Scientist: The target is a polyketide cyclase/dehydrase/lipid transport protein from an unclassified Rhodococcus: MVATHKLSNSHITVSGRLSADRLAELAHYVAENAGSTAKIRFEGSQAGTISYSIRSWVGASMMTFDVHITNQGDCSSAKSKIDMFKTTQQTMFFIPVTPKQLLGYSMYKRFMEGLALAVRAEDPNADVQIIEQPQFV

The starting binder is a nanobody: QVQLVETGGGLVQPGGSLKLSCAASGSISSFNVLGWYRQAPGKQRELVATMWKDGTTYSEDSVKGRFTISRDNAKNTVYLQMNSLKPEDTAVYYCNAISLGFDIKEYWGQGTQVTVSS

In silico complex, binder last:
């Protein structure tokens, strides 16, 4: 098992005074409003984890990601995680000529950026970080 | 490109009222969040109040009950009604708009000064 992609461990973290229920509402709102050539679909939730898929215009899943929401006493936190993804890469004569592309990442990044803005609109002191990084296995 | 222009600032005595206006160069009904921020000299910019597209509002505790955000979509204008003003409310007030749709964008006005002094 080698490195999967330079962005495959990219995530947003949120910590602040908004309730867990409010964070979930904002996540759903951002997912529904992140209009583009692809769509974010709610797949379900359990135990503080909300699951989404990013789908092409024909409905094919390009990526799934989760948002994990926890209570921390009088504040709450959220962290996103890419769960499953596909890559694509251009070749010339069967030799790669571009870096691998993480399918659906632009929509995942839109989700993270949108959630950051939405949280700060109600909790200006929230600790919100977007981290773009690889996962090595 | 949307431009936001604030007006209505000025000098007012403690306990007085002001109504700020923020005129947008385009439609405000398409923005997901409209807001007012303020910045006092030597301080960080802080949130005052926001209004979501569905009409849900949020206000900081220090202004809750005294300041009210509202809008007139036909005039493409956002308002901040400020009552019971205190010297601590002295700041430059900025209008803000957030799009969460096709483009994720944040727009700022240039600000209007509010001074509360005896």

Where do they meet?

Colleague: On a mostly helical surface. With each chain numbered sequentially, the binder's CDR1 meets target Y29 and N33, CDR2 reaches Y29 and E122, and CDR3 lies along the helix from R110 to L117. Every structure and binding effect here is computed, and none is measured.

Scientist: Binder I98, in CDR3, rests against target L117. Does I to Y at position 98 gain predicted affinity?

Colleague: No, predicted affinity falls sharply, and the mutant has no reliable placement. A bulky ring probably fits poorly against that helix.

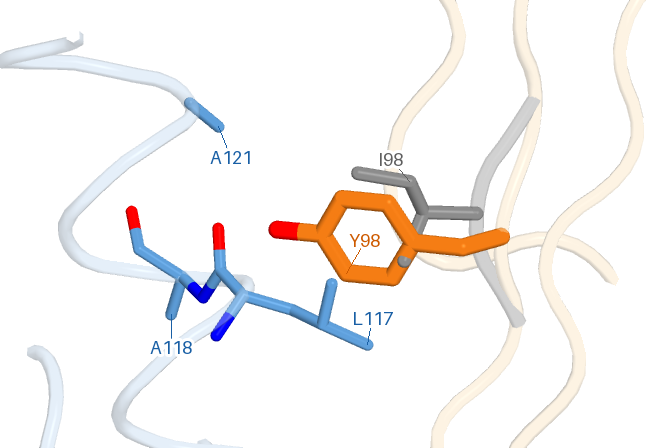
I to Y at binder position 98 near target L117 and A121, with the old side chain gray, the new one orange and target residues blue. Dashes in these pictures mark polar contacts in a single prediction; some don't hold up in repeat predictions, and the text doesn't count them.

Scientist: Binder L100 touches target Y29, G114 and L117. After L to K at position 100, does computed binding go down?

Colleague: Yes, it is predicted to drop a long way, with no dependable pose. Lysine likely brings a charge into a nonpolar contact.

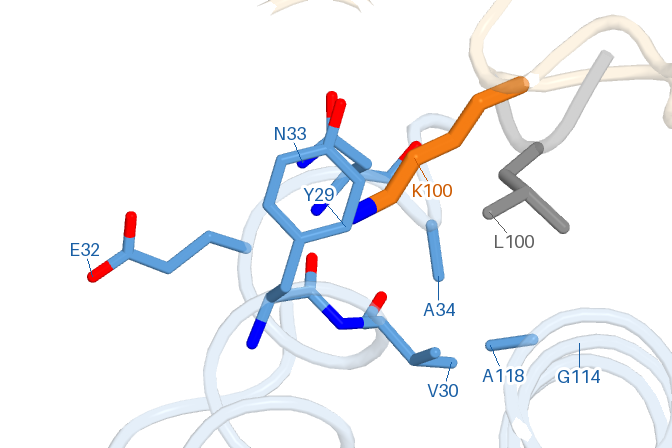
L to K at binder position 100, overlaid on the earlier pose near target Y29, N33 and G114.

Scientist: In CDR2, W52 lies against target L26, Y29, A118 and E122, and hydrogen-bonds to E122. Would you expect W to Y at position 52 to loosen the hold?

Colleague: No, the predicted hold tightens, making this the best design so far. Y52 keeps the Y29 contact and E122 bond and adds a hydrogen bond to target R22, suggesting its hydroxyl suits those charged neighbours. Binder Y37 also gains a bond to the target's A121 backbone, while binder T50 and Y58 lose theirs to A121 and R17.

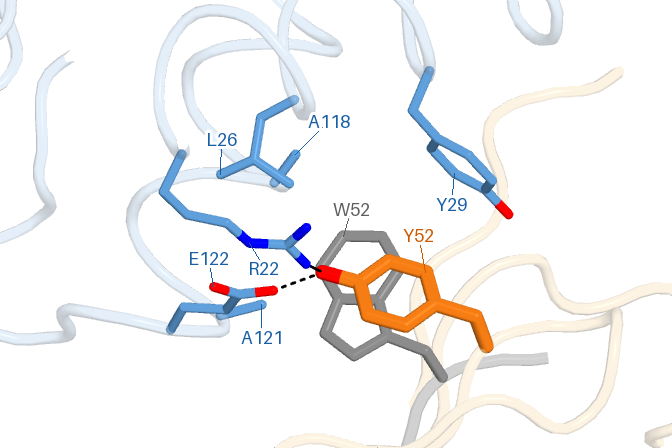
W to Y at binder position 52, with target R22, L26, Y29 and E122.

Scientist: Binder Y52 now bonds to target R22 and E122, while L100 touches target Y29, N33 and G114 and bonds through its backbone to R110. Would you keep a mutant with Y to D at position 52 and L to I at position 100?

Colleague: Drop it; predicted binding suffers badly, and no convincing complex forms. Aspartate might repel E122, or isoleucine's earlier branch might fit poorly, but their effects can't be separated.

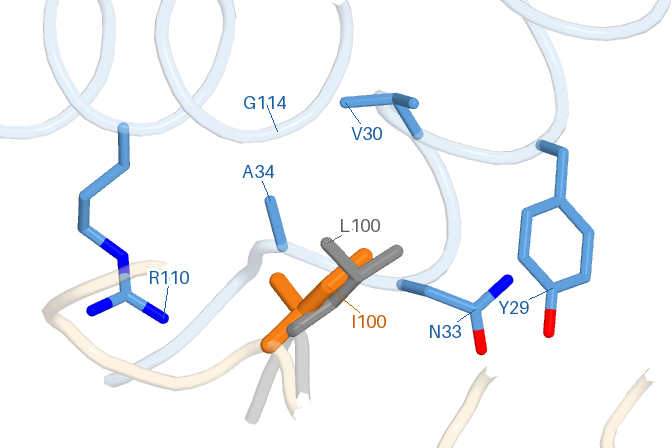
L to I at binder position 100, overlaid on the earlier pose near target Y29, N33, R110 and G114.

Scientist: Y58, in CDR2, leans on target E122. Is modelled binding impaired by Y to W at position 58?

Colleague: Yes, severely, in the prediction. The pose becomes uncertain, perhaps because the larger ring lacks room.

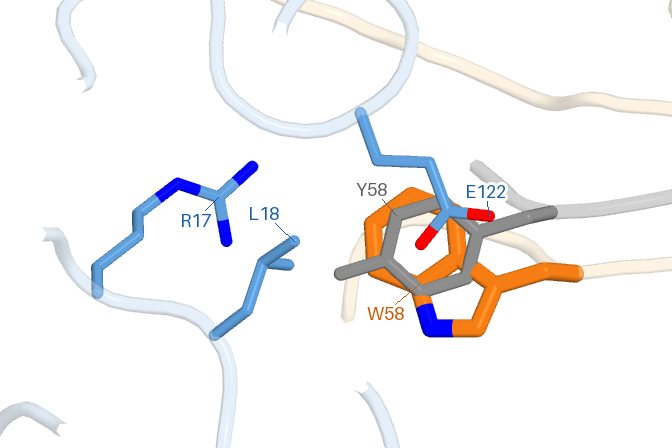
Y to W at binder position 58, with target R17, L18 and E122.

Scientist: Take binder Y52 again, between target R22, Y29 and E122. If Y to H at position 52 were built, would it beat the best design so far?

Colleague: Probably not; it is predicted to fall far short, with no trustworthy pose. Histidine is aromatic and polar, but may be too short to reach the same partners.

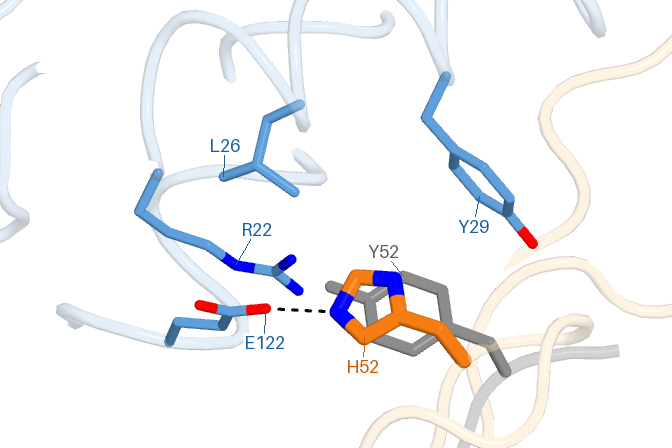
Y to H at binder position 52, with target R22, Y29 and E122.

Scientist: In CDR3, the F102 backbone bonds to target R110, and E106 touches target L117. Do F to I at position 102 and E to V at position 106 raise predicted affinity?

Colleague: No, they greatly reduce predicted affinity and leave the placement unresolved. Both new side chains branch near the backbone and might distort the loop, though neither can be singled out.

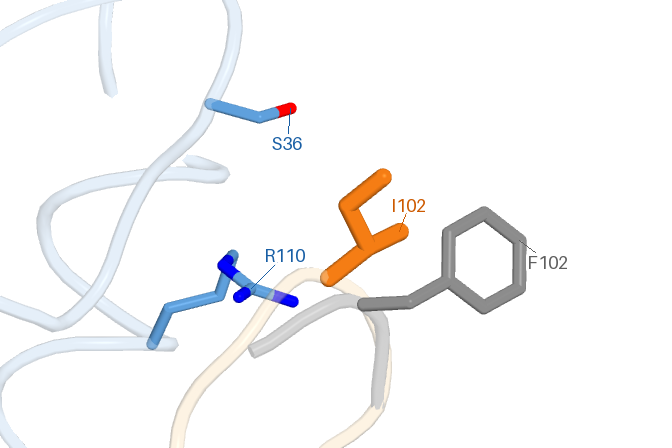
F to I at binder position 102, with target S36 and R110.

Scientist: With Y to K at position 52, replacing the binder's link to target R22 and E122, does expected binding decline?

Colleague: Yes, computed binding declines steeply. The binder sits differently, with K52 touching target E122 and bonding to its backbone. A complementary charge apparently cannot replace the ring against Y29.

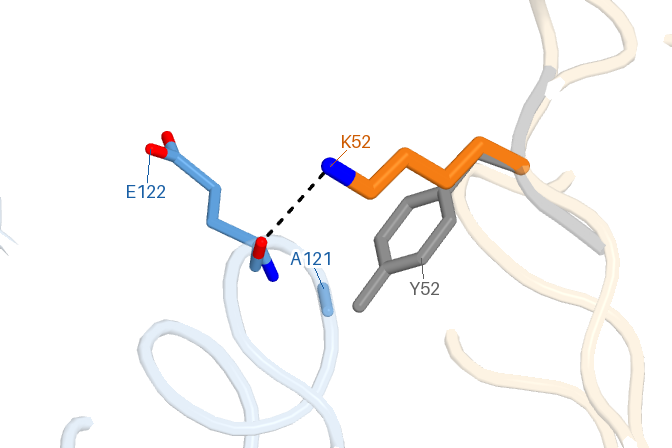
Y to K at binder position 52, with the binders superimposed near target A121 and E122.

Scientist: Binder G101 and F102 both hydrogen-bond to target R110 through their backbones. Would you expect G to T at position 101 with F to Y at position 102 to loosen the hold?

Colleague: No, the modelled hold tightens, and both swaps carry forward. T101 keeps its backbone bond, Y102 only grazes R110, and binder Y58 eases off target E122. These contacts don't explain the gain, and neither swap can take sole credit.

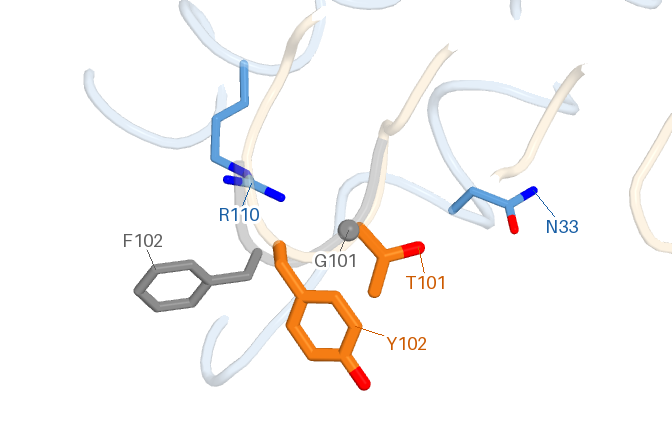
G to T at binder position 101 and F to Y at 102, with target N33 and R110.

Scientist: Next come Y to F at position 52, which bonds to target R22 and E122, and Y to I at position 102, which skims target R110. Keep or drop?

Colleague: Drop it; predicted binding is far poorer, without a credible pose. Phenylalanine lacks the bonding hydroxyl, a plausible cause, but I102 may contribute too.

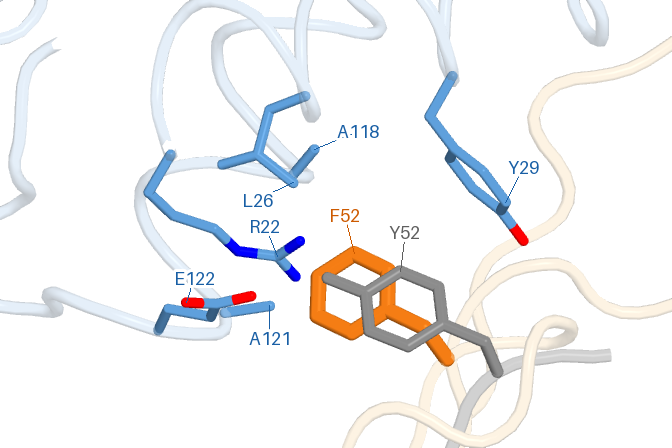
Y to F at binder position 52, with target R22, Y29 and E122.

Scientist: Binder Y58 now just brushes target E122, while L100 sits against target Y29, N33 and G114. Do Y to K at position 58 and L to E at position 100 impair computed binding?

Colleague: Yes, the predicted damage is heavy, and no clear arrangement emerges. Burying a charge at 100 would fit the earlier lysine result, although K58 could also matter.

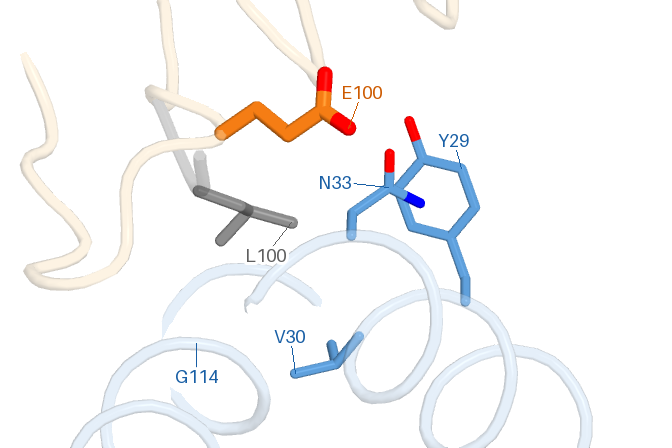
L to E at binder position 100, overlaid on the earlier pose near target Y29, N33 and G114.

Scientist: I104, in CDR3, contacts target R110, E113 and L117. If built, would I to T at position 104 beat the best design so far?

Colleague: Probably not; they are predicted to be about even, so I104 stays. T104 touches E113 and hydrogen-bonds to R110, while binder T101 gains bonds to target N33 and G35, and Y102 meets target S36. New polar contacts may offset lost packing.

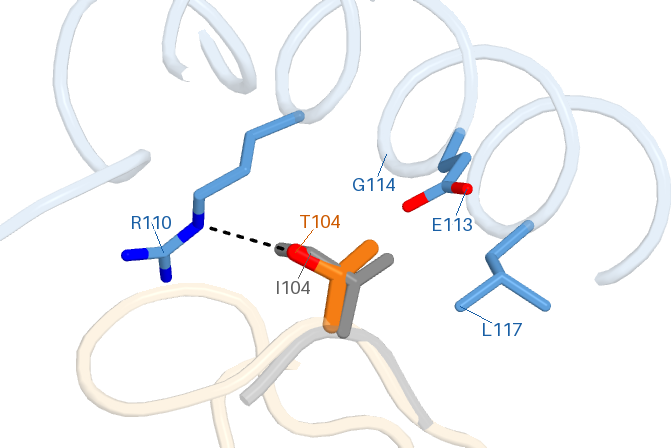
I to T at binder position 104, with target R110, E113 and L117.

Scientist: Binder Y58 still hardly reaches target E122. Is Y to V at position 58 a predicted gain in affinity?

Colleague: Yes, predicted affinity improves, giving a new best design so far. V58 sits against E122, although binder Q44 loses its hydrogen bond to target N125. A compact side chain probably fits this spot more easily than a ring.

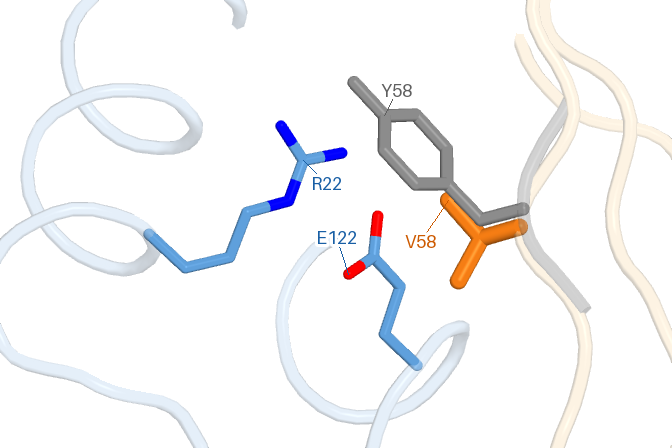
Y to V at binder position 58, with target R22 and E122.

Scientist: K105, in CDR3, makes only glancing contact with target L117. After K to P at position 105, does modelled binding go down?

Colleague: Yes, the predicted loss is large. P105 rests on L117 and binder Q44 regains its bond, but binder I104 loses its packing against target R110 and E113, as does L47 against target P124. Proline's constrained backbone may reshape the loop.

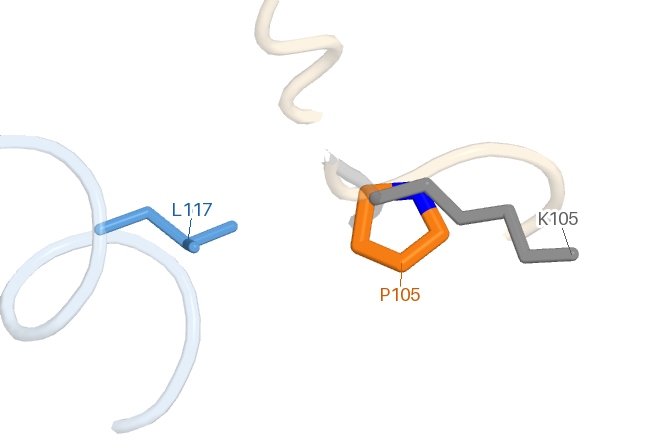
K to P at binder position 105, with target L117.

Scientist: N32, in CDR1, hydrogen-bonds to target Y29 and N33, which binder L100 also touches. Would you expect N to R at position 32 with L to R at position 100 to loosen the hold?

Colleague: Yes, the computed hold loosens greatly, and the binder can't be placed reliably. Long, charged side chains may crowd this shared patch, though either swap could be responsible.

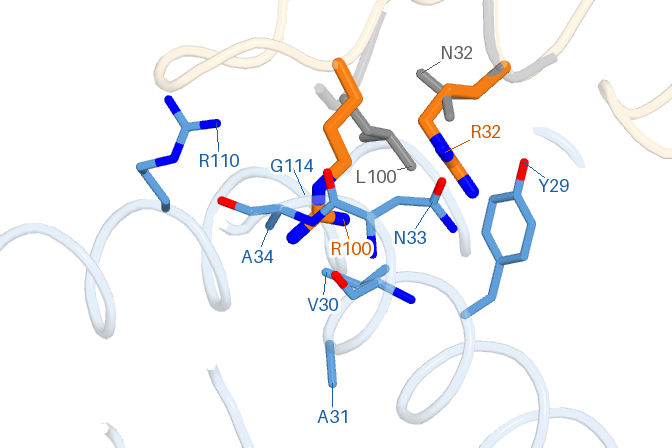
N to R at binder position 32 and L to R at 100, overlaid on the earlier pose near target Y29, N33 and R110.

Scientist: Binder E106 lies against target L117. Would you keep E to Y at position 106?

Colleague: Drop it; expected binding suffers greatly. Y106 still touches L117 and binder Y102 reaches target S36, but binder L100 and T101 lose their backbone bonds to target R110. The ring may push the loop out of position.

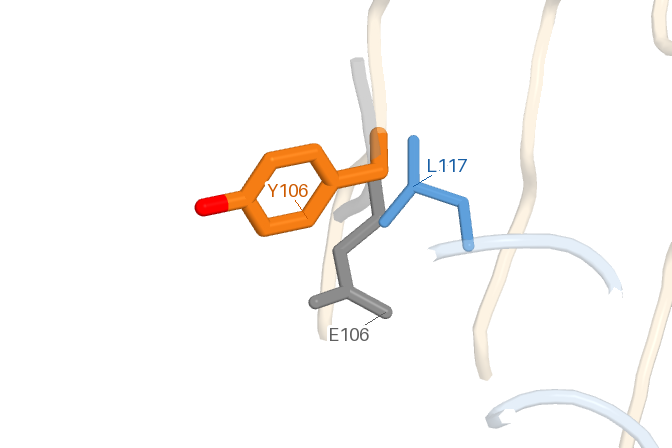
E to Y at binder position 106, with target L117.

Scientist: Binder N32 bonds to target Y29 and N33, and T101 to target R110. Is predicted binding impaired by N to V at position 32 with T to Q at position 101?

Colleague: Yes, it is predicted to be plainly weaker. Both positions keep their backbone bonds, but V32 touches N33 without hydrogen-bonding. Binder Y52 and K53 gain contacts, while L100 leaves target Y29 and framework Q44 and R45 lose contacts with target N125. Those losses may outweigh the gains, but neither swap is isolated.

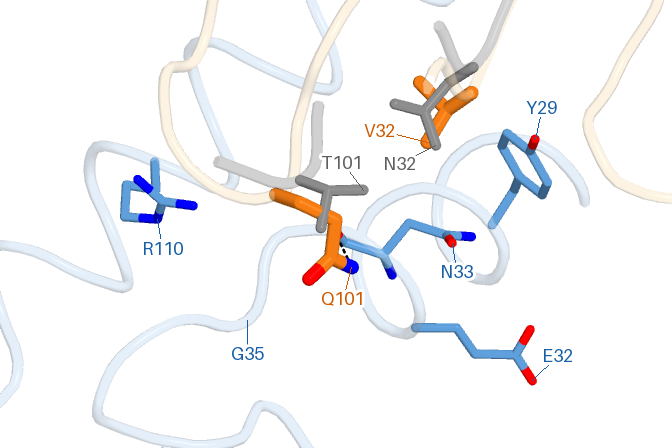
N to V at binder position 32 and T to Q at 101, with target Y29, N33 and R110.

Scientist: Which design comes out best overall?

Colleague: The one with Y52, V58, T101 and Y102. Its modelled interface is confident, and it is predicted to bind far better than the start: QVQLVETGGGLVQPGGSLKLSCAASGSISSFNVLGWYRQAPGKQRELVATMYKDGTTVSEDSVKGRFTISRDNAKNTVYLQMNSLKPEDTAVYYCNAISLTYDIKEYWGQGTQVTVSS

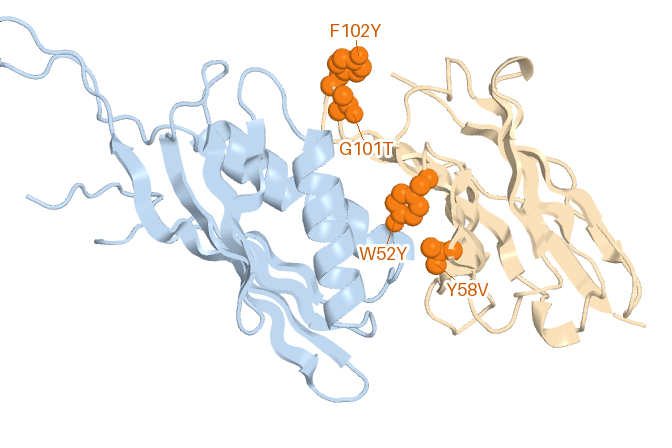
The whole final complex, with the target pale blue, the binder pale orange and side chains that differ from the start as orange spheres.

Scientist: What does this target want from a binder?

Colleague: The predictions favor tyrosine at binder position 52, bridging target R22 and E122 while resting on Y29, and compact valine at 58 against E122. In CDR3 they favor aliphatic I98 against target L117, L100 against Y29 and G114, and the T101 and Y102 pair, with backbone bonds from 100 and 101 to target R110. Position 104 accepts isoleucine or threonine.

Around that core, binder N32 bonds to target N33, framework Y37, Q44, R45 and L47 cover the target from A121 to N125, and E60 forms a salt bridge with target R17. The predictions disfavor histidine or lysine at 52, tryptophan at 58, tyrosine at 98 or 106, proline at 105, and lysine, or probably any charge, at 100.